Q: What is the target, and where does the binder sit?

A: It is the ribonuclease VapC from an unclassified Microbacterium. The binder, an antibody Fv, covers neighboring helices and loops in its C-terminal half. All structures and outcomes here are computed predictions, not measurements.

Q: The target sequence is: MILVDSSMWIDYFRAAPSPRRSRMEALIIGGGEVVLTEPVVMELLSGVRGSKELALVESVAERVPVVAIDPSQDFRAAAELARASRSNGHPIRSMVDCLIAAVAIRNGIPLLHDDRDYGYLAEVSPLRFA

The starting Fv is: VH: EVQLQQSGPELVKPGASVKMSCKASGYTDTLGWIHWVKQKPGQGLEWIGYIDSDNGDTKYNEKFKGKATLTSDKSSSTAYMELSSLTSEDSAVYYCARGVVPKYWGQGTLVTVSA VL: DIVMTQSPATLSVTPGDRVSLSCRASQSVTNYLHWYRQKSHESPRLLIKYASVLLSGIPSRFSGSGSGSDFTLSINSVEPEDVGVYYCQNNLDDIYTFGSGTKLEIK

Predicted structure:
């Protein structure tokens, strides 16, 4: 299973040809290998441009499995990640990134991303990448 | 990438003090934590402590409290360690290393305590 | 005070052998366990973080396993360049402790 962050989904929906888009297509066509989590769904829905894109995001959210947030663990873990990265000299700009990372770590799932902040989070955690 | 450059070797007498430096370059945000690690010839690694170079907070291995003093200078991106009341047991290579899980290491500073 | 015990102290092998290096903590460190290799006259190099996560640029023949108090570094097929001293290190509660080391040498 691979947790795919919002930026990778957005590149996929907006259809610029690229190696990343081709990788996303291969993973989706391969079936059952990609997952969402609620913070990713929230970012996707908040960023849609018009009703066609909204329908596309809603369709993905219905079909792709969602790895649920654990409210008893993931928010505290996200806060710890943010503090550790700051101690490591790399303050994280988005707490949502920390929350997505916490879900990935708890489930032992590699993350597919295009944001250098996840690299900094990986320096202070067992976070792995696809 | 982060690079750590340590000060040169020291030959000192018992009872004296020595202060060594660790200058960082290549970082993009803030320096963060700098660790110091002792290694006697032919022996293993021994953690001395760290300094948070952003706020000056320190944490020491209890064994080195009173022996080692860690400081830093933000303006020069340099961390320092001073060893006091030197004995032959202090003869070692001393490394600095950066990170919460230390990934970037200096080349080491050799301290030789000899009458 | 967490004590990190490594075994064996020295391991002499032939290229191509599969090897396993053991690290035992005196109490649970969860997954706050990391592996370093130090070659002669060099600074330590981080190989594995959080028990099992291989750093970029480290060959895939290296792997780490374990959690809690018992940890293993494995090399699937040893190469001559793998010689050195391997240290485990924990950082539970921001206190850093190194193990005694395992020297890996080629016969």
């Amino acid at each position: 299973m691979i947790l795919v962050d919002s930026s990778m989904w957005i590149d996929y929906f907006r259809a610029a040809p690229s190696p990343r888009r081709s990788r996303m297509e291969a993973l989706i066509i391969g079936g059952g290998e990609v997952v969402l989590t609620e913070p990713v769904v929230m970012e996707l829905l908040s960023g849609v441009r018009g009703s066609k894109e909204l329908a596309l995001v809603e369709s993905v959210a219905e079909r792709v499995p969602v790895v649920a947030i654990d409210p008893s663990q993931d928010f505290r873990a996200a806060a710890e990640l943010a503090r550790a990265s700051r101690s490591n000299g790399h303050p994280i700009r988005s707490m949502v990134d920390c929350l997505i990372a916490a879900v990935a770590i708890r489930n032992g799932i590699p993350l597919l991303h295009d944001d250098r902040d996840y690299g900094y989070l990986a320096e202070v955690s067992p976070l792995r990448f696809a | 990438e982060v690079q750590l450059q340590q000060s040169g070797p020291e030959l000192v007498k018992p009872g004296a003090s020595v202060k060594m430096s660790c200058k960082a370059s290549g970082y993009t945000d803030t320096l963060g934590w700098i660790h110091w690690v002792k290694q006697k010839p032919g022996q293993g690694l021994e953690w001395i402590g760290y300094i948070d170079s952003d706020n000056g907070d320190t944490k020491y291995n209890e064994k080195f409290k009173g022996k080692a003093t860690l400081t830093s200078d933000k303006s020069s991106s340099t961390a320092y360690m001073e060893l006091s009341s030197l004995t032959s047991e202090d003869s070692a290579v001393y490394y600095c290393a950066r990170g919460v899980v230390p990934k970037y290491w200096g080349q080491g500073t050799l301290v030789t305590v000899s009458a | 005070d967490i004590v990190m015990t490594q075994s064996p102290a020295t391991l002499s092998v032939t290229p191509g052998d599969r090897v396993s290096l053991s690290c035992r903590a005196s109490q649970s460190v969860t997954n706050y366990l990391h592996w370093y290799r130090q070659k002669s006259h060099e600074s330590p190099r981080l190989l594995i973080k959080y028990a099992s996560v291989l750093l970029s640029g480290i060959p895939s023949r290296f792997s780490g396993s374990g959690s809690g108090s018992d940890f293993t570094l494995s090399i699937n097929s040893v190469e001559p360049e793998d010689v050195g001293v391997y240290y485990c290190q924990n950082n539970l509660d921001d206190i850093y402790t190194f193990g005694s080391g395992t020297k890996l040498e080629i016969k």

How are residues labelled?

A: Numbering is sequential along each chain. H: and L: mark the heavy and light chains; unprefixed residues are the target's. Each variant is compared with the parent, the best design so far.

Q: Do H:L31Y, L:Y50L and L:V53I together hurt binding?

A: Yes, predicted binding suffers badly. In CDR-L2, L:Tyr50 hydrogen-bonds to the Val124 backbone and lies against Val124, Ser125 and Pro126, while L:Val53 meets Pro126 and Arg128. H:Leu31 in CDR-H1 only grazes Gly89. Leucine cannot make tyrosine's hydrogen bond, but without a reliable pose the cause stays uncertain.

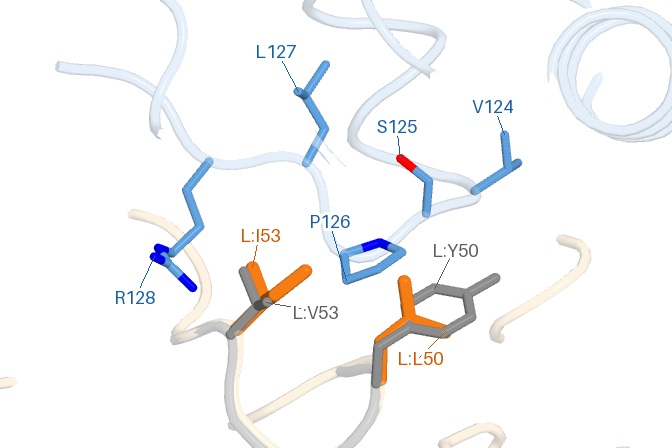
L:Y50L and L:V53I overlaid on the parent's pose near Val124 to Arg128, with old side chains gray, new ones orange and target residues blue. Each close-up shows one of several predicted models, with close polar atoms joined by dashes; the discussion ignores those that don't recur across predictions.

Q: Is the H:T30K variant a stronger binder?

A: No, it is predicted to bind about as well. This CDR-H1 residue bonds to Gly89 backbone to backbone, which lysine does as readily as threonine. Some added packing on Gly89 is not enough to displace the parent.

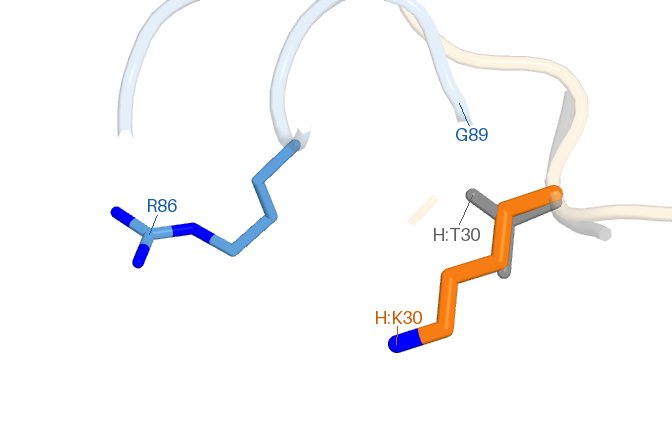
H:T30K beside Arg86 and Gly89.

Q: Do H:L31Y, H:G99N and L:Y50S improve recognition?

A: No, modelled recognition worsens sharply, and the pose becomes uncertain. Serine is probably too short to replace L:Tyr50 against Val124 to Pro126. The heavy-chain substitutions also add bulk near Gly89 and, in CDR-H3, Asn88, so any of the three could contribute.

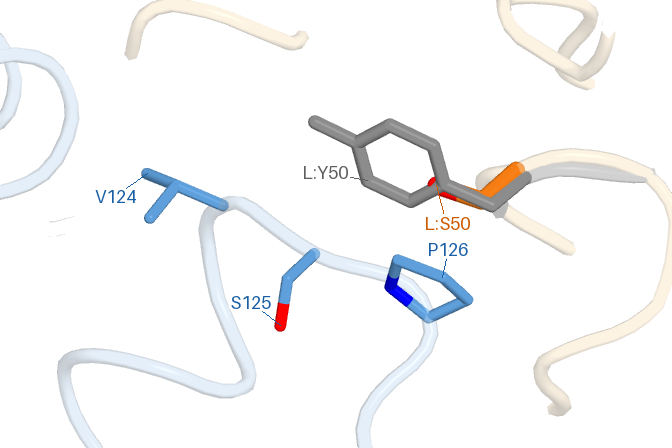
L:Y50S overlaid on the parent's pose by Val124, Ser125 and Pro126.

Q: What does L:Y50Q alone do to affinity?

A: It greatly reduces predicted affinity, leaving no dependable pose. Glutamine can donate hydrogen bonds but lacks a rigid, flat ring, which suggests that polarity alone cannot replace tyrosine's fit against Val124 to Pro126.

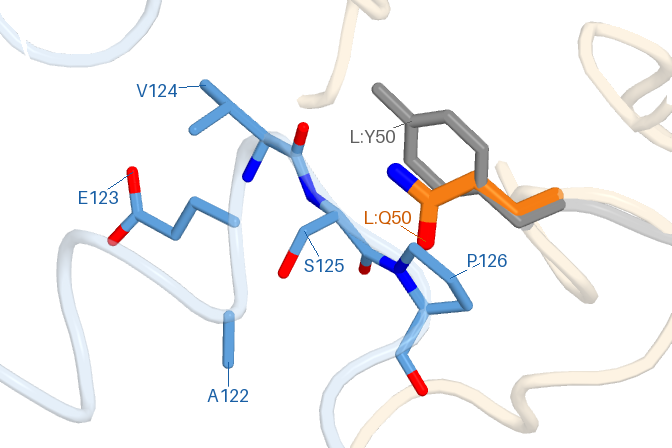
L:Y50Q overlaid on the parent's pose along Ala122 to Pro126.

Q: How would H:T30K, H:S53P and L:N31E change engagement?

A: They strengthen predicted engagement, and this variant becomes the parent. H:Lys30 keeps the Gly89 bond and packs against Gly89 and Pro91. H:Pro53 in CDR-H2 makes no lasting contact, and L:Glu31 in CDR-L1 brushes Pro126 as asparagine did. Lysine alone was neutral, so the gain seems to need one or both companions, perhaps through loop shape.

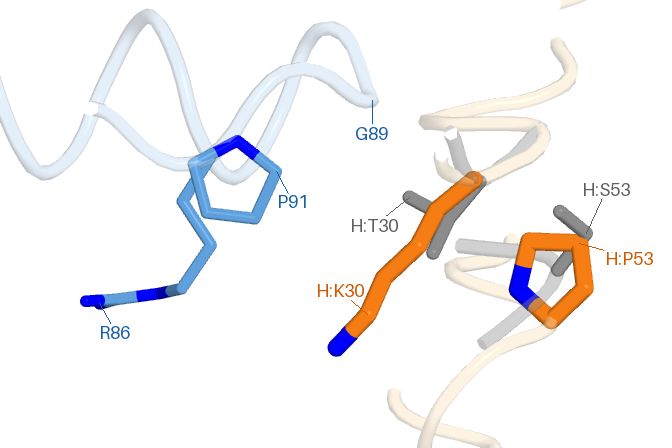
H:T30K and H:S53P, with Arg86, Gly89 and Pro91.

Q: Give a verdict on L:V53P: tighter, looser or the same?

A: Looser, by prediction. Valine's nonpolar branch rests on Pro126, whereas proline only skims Arg128 and may distort CDR-L2. L:Glu31 gains packing on Pro126, apparently without making up the loss.

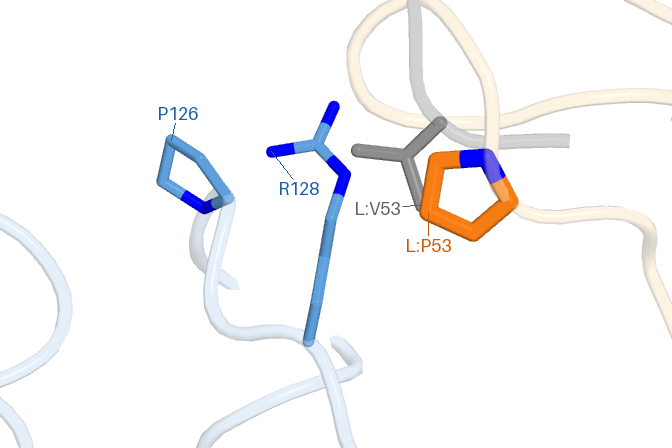
L:V53P beside Pro126 and Arg128.

Q: Do H:D29E, H:G32S and H:V100I hurt binding?

A: Yes, severely in the model, which cannot place the binder with confidence. H:Asp29 in CDR-H1 hydrogen-bonds to His90, and H:Gly32 skirts Ser87 to Gly89. H:Val100 in CDR-H3 nestles against Ser87, Asn88 and Val124, its backbone bonding to Asn88. All three side chains grow, so crowding is plausible.

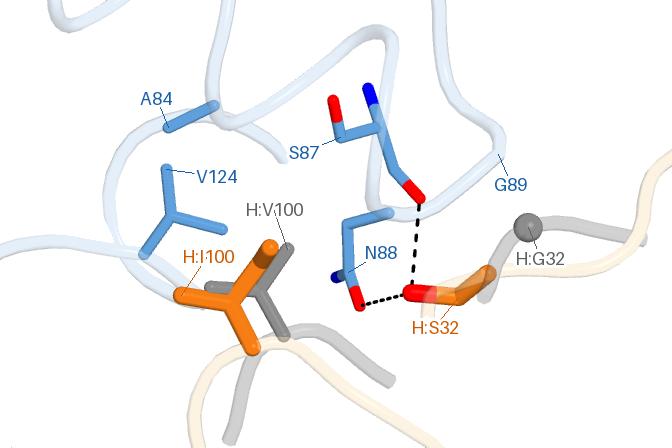
H:V100I and H:G32S near Ala84, Ser87, Asn88, Gly89 and Val124.

Q: Is H:T28R a stronger binder?

A: No, computed binding is about equal, and the parent stays. This CDR-H1 threonine lightly touches Gly89, His90 and Tyr120. Arginine hydrogen-bonds to Tyr120 and leans on Arg116, but repulsion between the two positive charges may cancel the benefit.

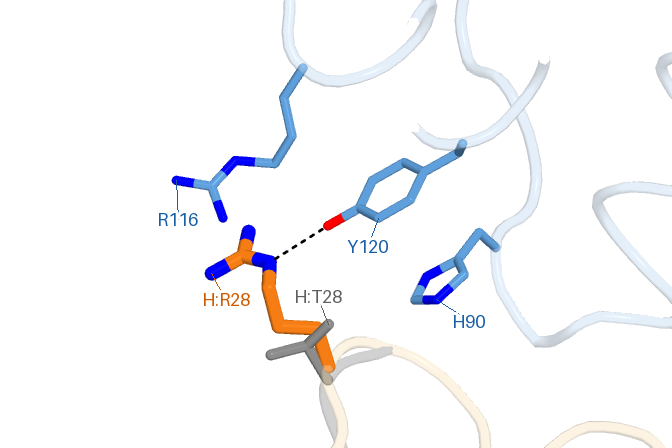
H:T28R with His90, Arg116 and Tyr120.

Q: Do H:K30T, H:V100T and L:V53F improve recognition?

A: No, predicted recognition is far worse, with no clear pose. The variant gives up the lysine that packs on Pro91, puts a hydroxyl near nonpolar Val124 and sets a bulky ring by Pro126. Their effects cannot be separated.

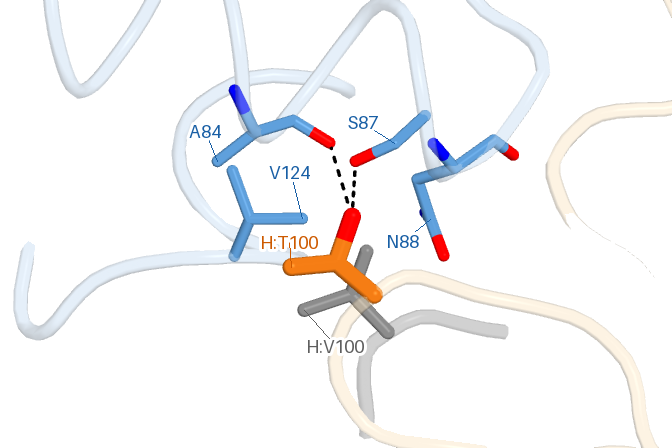
H:V100T among Ala84, Ser87, Asn88 and Val124.

Q: What do H:G32Q, L:E31N and L:Y50F do to affinity?

A: Expected affinity falls steeply, and no convincing pose emerges. Phenylalanine keeps the ring but loses the hydroxyl that bonds to Val124. However, glutamine may crowd Ser87 to Gly89, and L:E31N undoes part of the earlier winning combination, so the hydroxyl's role is not isolated.

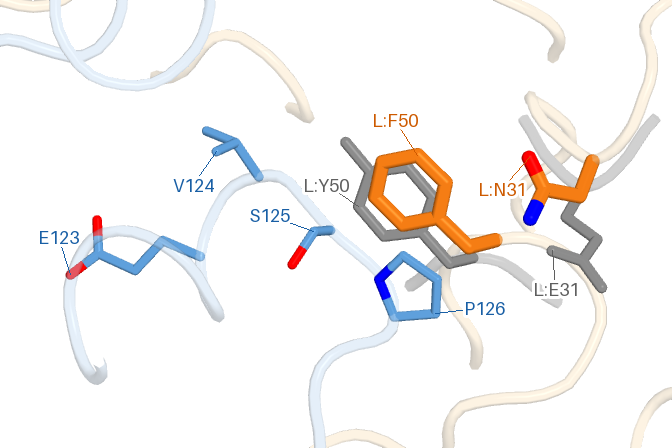
L:Y50F and L:E31N near Glu123 to Pro126.

Q: How would H:D29N change engagement?

A: It weakens modelled engagement. Asparagine still bonds to and packs on His90, and adds a bond to Tyr120, but H:Lys30 loses its Gly89 bond and Pro91 packing. Aspartate's carboxylate may hold the loop in a better position.

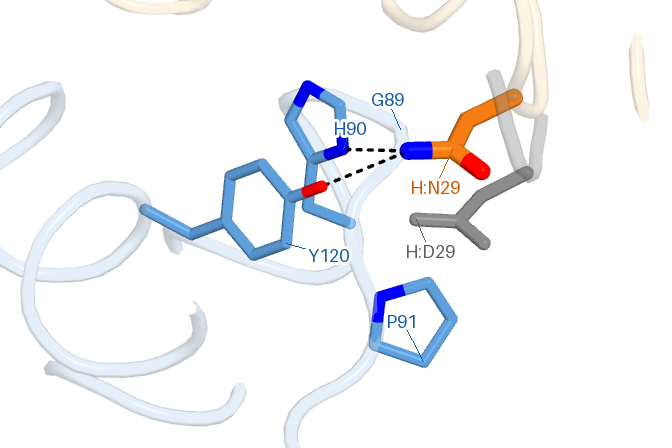
H:D29N with Gly89, His90, Pro91 and Tyr120.

Q: H:K30D, H:G32A and L:Y50P: tighter, looser or the same?

A: Much looser in the prediction, with the pose unresolved. Proline removes L:Tyr50's aromatic ring and hydroxyl, a likely cause given the glutamine result. Reversing the charge by Pro91 and adding a methyl near Ser87 to Gly89 could also matter.

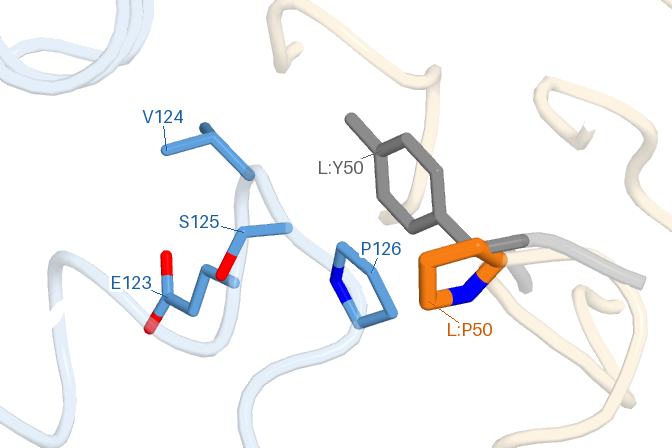
L:Y50P overlaid on the parent's pose by Glu123 to Pro126.

Q: Does H:R98Y hurt binding?

A: No, it helps predicted binding and is carried forward. This CDR-H3 arginine hydrogen-bonds to the Asn88 backbone, while tyrosine only grazes Asn88. H:Lys30, meanwhile, gains packing on Arg86 and a bond to its backbone, so the benefit may be indirect.

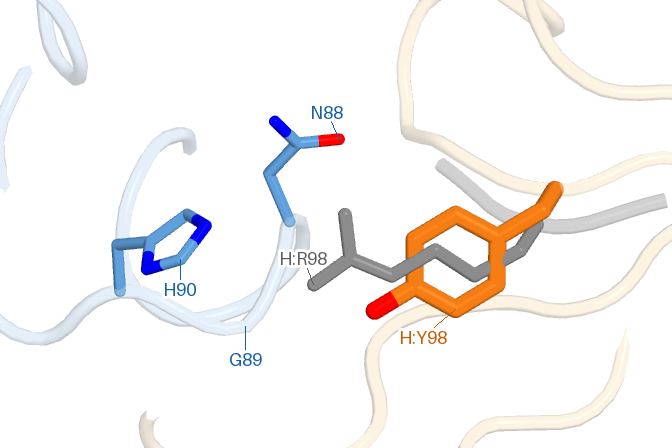
H:R98Y near Asn88, Gly89 and His90.

Q: Is the variant with H:D29T, H:V100K and L:Y50N a stronger binder?

A: No, it is predicted to be far weaker and lacks a trustworthy pose. It alters the partners of His90, Asn88 and the Val124 loop at once. A long, charged lysine probably suits valine's spot poorly, and asparagine offers no ring.

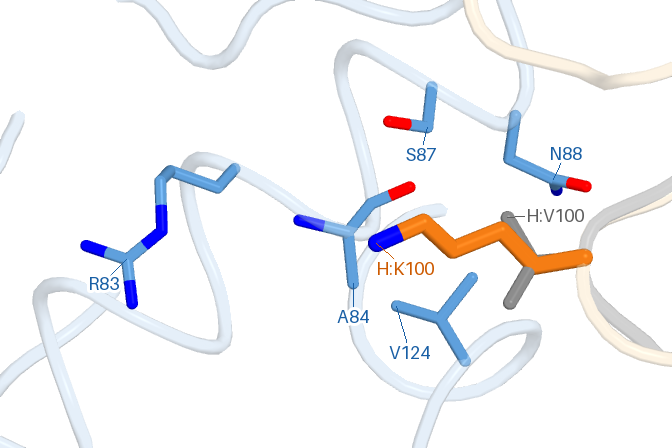
H:V100K overlaid on the parent's pose among Arg83, Ala84, Ser87, Asn88 and Val124.

Q: Does L:K49H improve recognition?

A: No, computed recognition worsens greatly, and the placement is uncertain. L:Lys49 is a framework residue, yet it hydrogen-bonds to the Ala122 backbone. Histidine, shorter and mostly uncharged, probably cannot reproduce that reach.

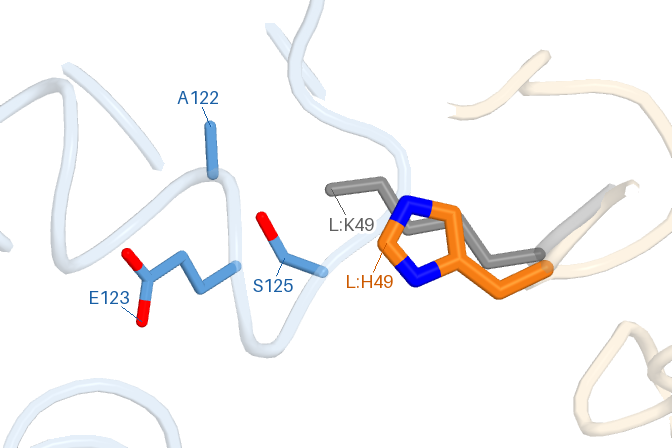
L:K49H overlaid on the parent's pose near Ala122, Glu123 and Ser125.

Q: What do H:Y98K, L:T30S and L:Y32K do to affinity?

A: They raise predicted affinity, giving a new parent. In CDR-L1, L:Lys32 forms a salt bridge with Glu80, which tyrosine only brushed, while L:Ser30, like threonine, makes no steady contact. H:Lys98 still just grazes Asn88, and H:Lys30 loses its Arg86 contacts. The charge pair is a plausible explanation, but it is never tested alone.

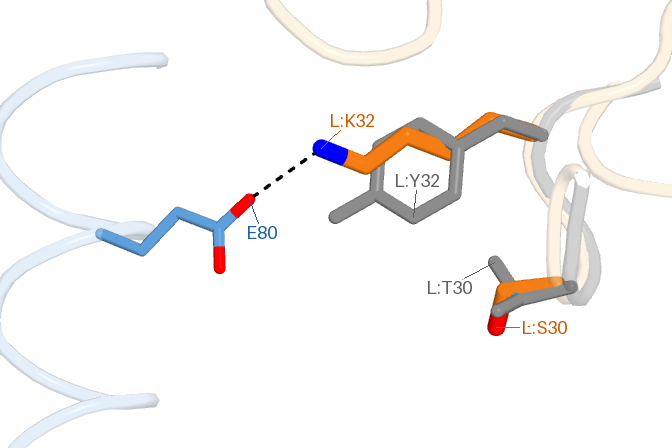
L:Y32K and L:T30S, with Glu80.

Q: How would H:T28N, H:L31Q and H:V100T change engagement?

A: They weaken predicted engagement drastically, leaving no credible pose. H:Thr28 and H:Leu31 touch the target only lightly, around Gly89, but may support CDR-H1. Threonine again puts a polar group where H:Val100 meets Val124, a possible but unproven cause.

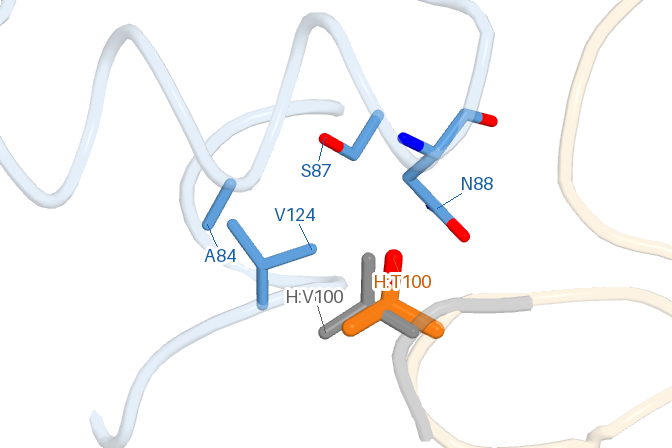
H:V100T beside Ala84, Ser87, Asn88 and Val124.

Q: Which design is best overall?

A: The last parent, which differs from the start by H:T30K, H:S53P, H:R98K, L:T30S, L:N31E and L:Y32K. It is predicted to bind far better, with a moderately confident interface.

Its sequence is: VH: EVQLQQSGPELVKPGASVKMSCKASGYTDKLGWIHWVKQKPGQGLEWIGYIDPDNGDTKYNEKFKGKATLTSDKSSSTAYMELSSLTSEDSAVYYCAKGVVPKYWGQGTLVTVSA VL: DIVMTQSPATLSVTPGDRVSLSCRASQSVSEKLHWYRQKSHESPRLLIKYASVLLSGIPSRFSGSGSGSDFTLSINSVEPEDVGVYYCQNNLDDIYTFGSGTKLEIK

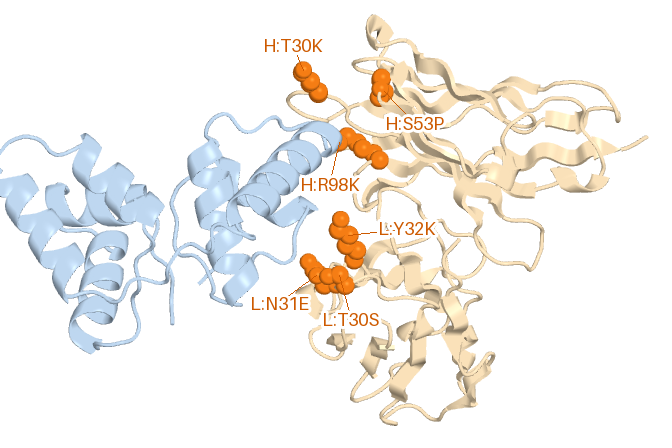
The final complex, with the target pale blue, the binder pale orange and side chains that differ from the start as orange spheres.

Q: What does this target want from a binder?

A: The predictions favor a hold on two stretches rich in backbone contacts. Along Ser87 to Pro91, they favor acidic H:Asp29 at His90, backbone bonds from H:Lys30 to Gly89 and H:Trp33 to Ser87, and compact, nonpolar H:Val100 at Asn88. Along Ala122 to Arg128, they favor long, positive L:Lys49, the ring and hydroxyl of L:Tyr50, L:Ser52 hydrogen-bonding to Arg128, and nonpolar L:Val53 on Pro126. Positive L:Lys32 complements Glu80.

Single substitutions argue against glutamine for L:Tyr50, histidine for L:Lys49, proline for L:Val53 and asparagine for H:Asp29, and show no gain from arginine beside Arg116. Enlarging H:Gly32 or replacing H:Leu31 or H:Val100 also looks risky, though that evidence comes only from combinations.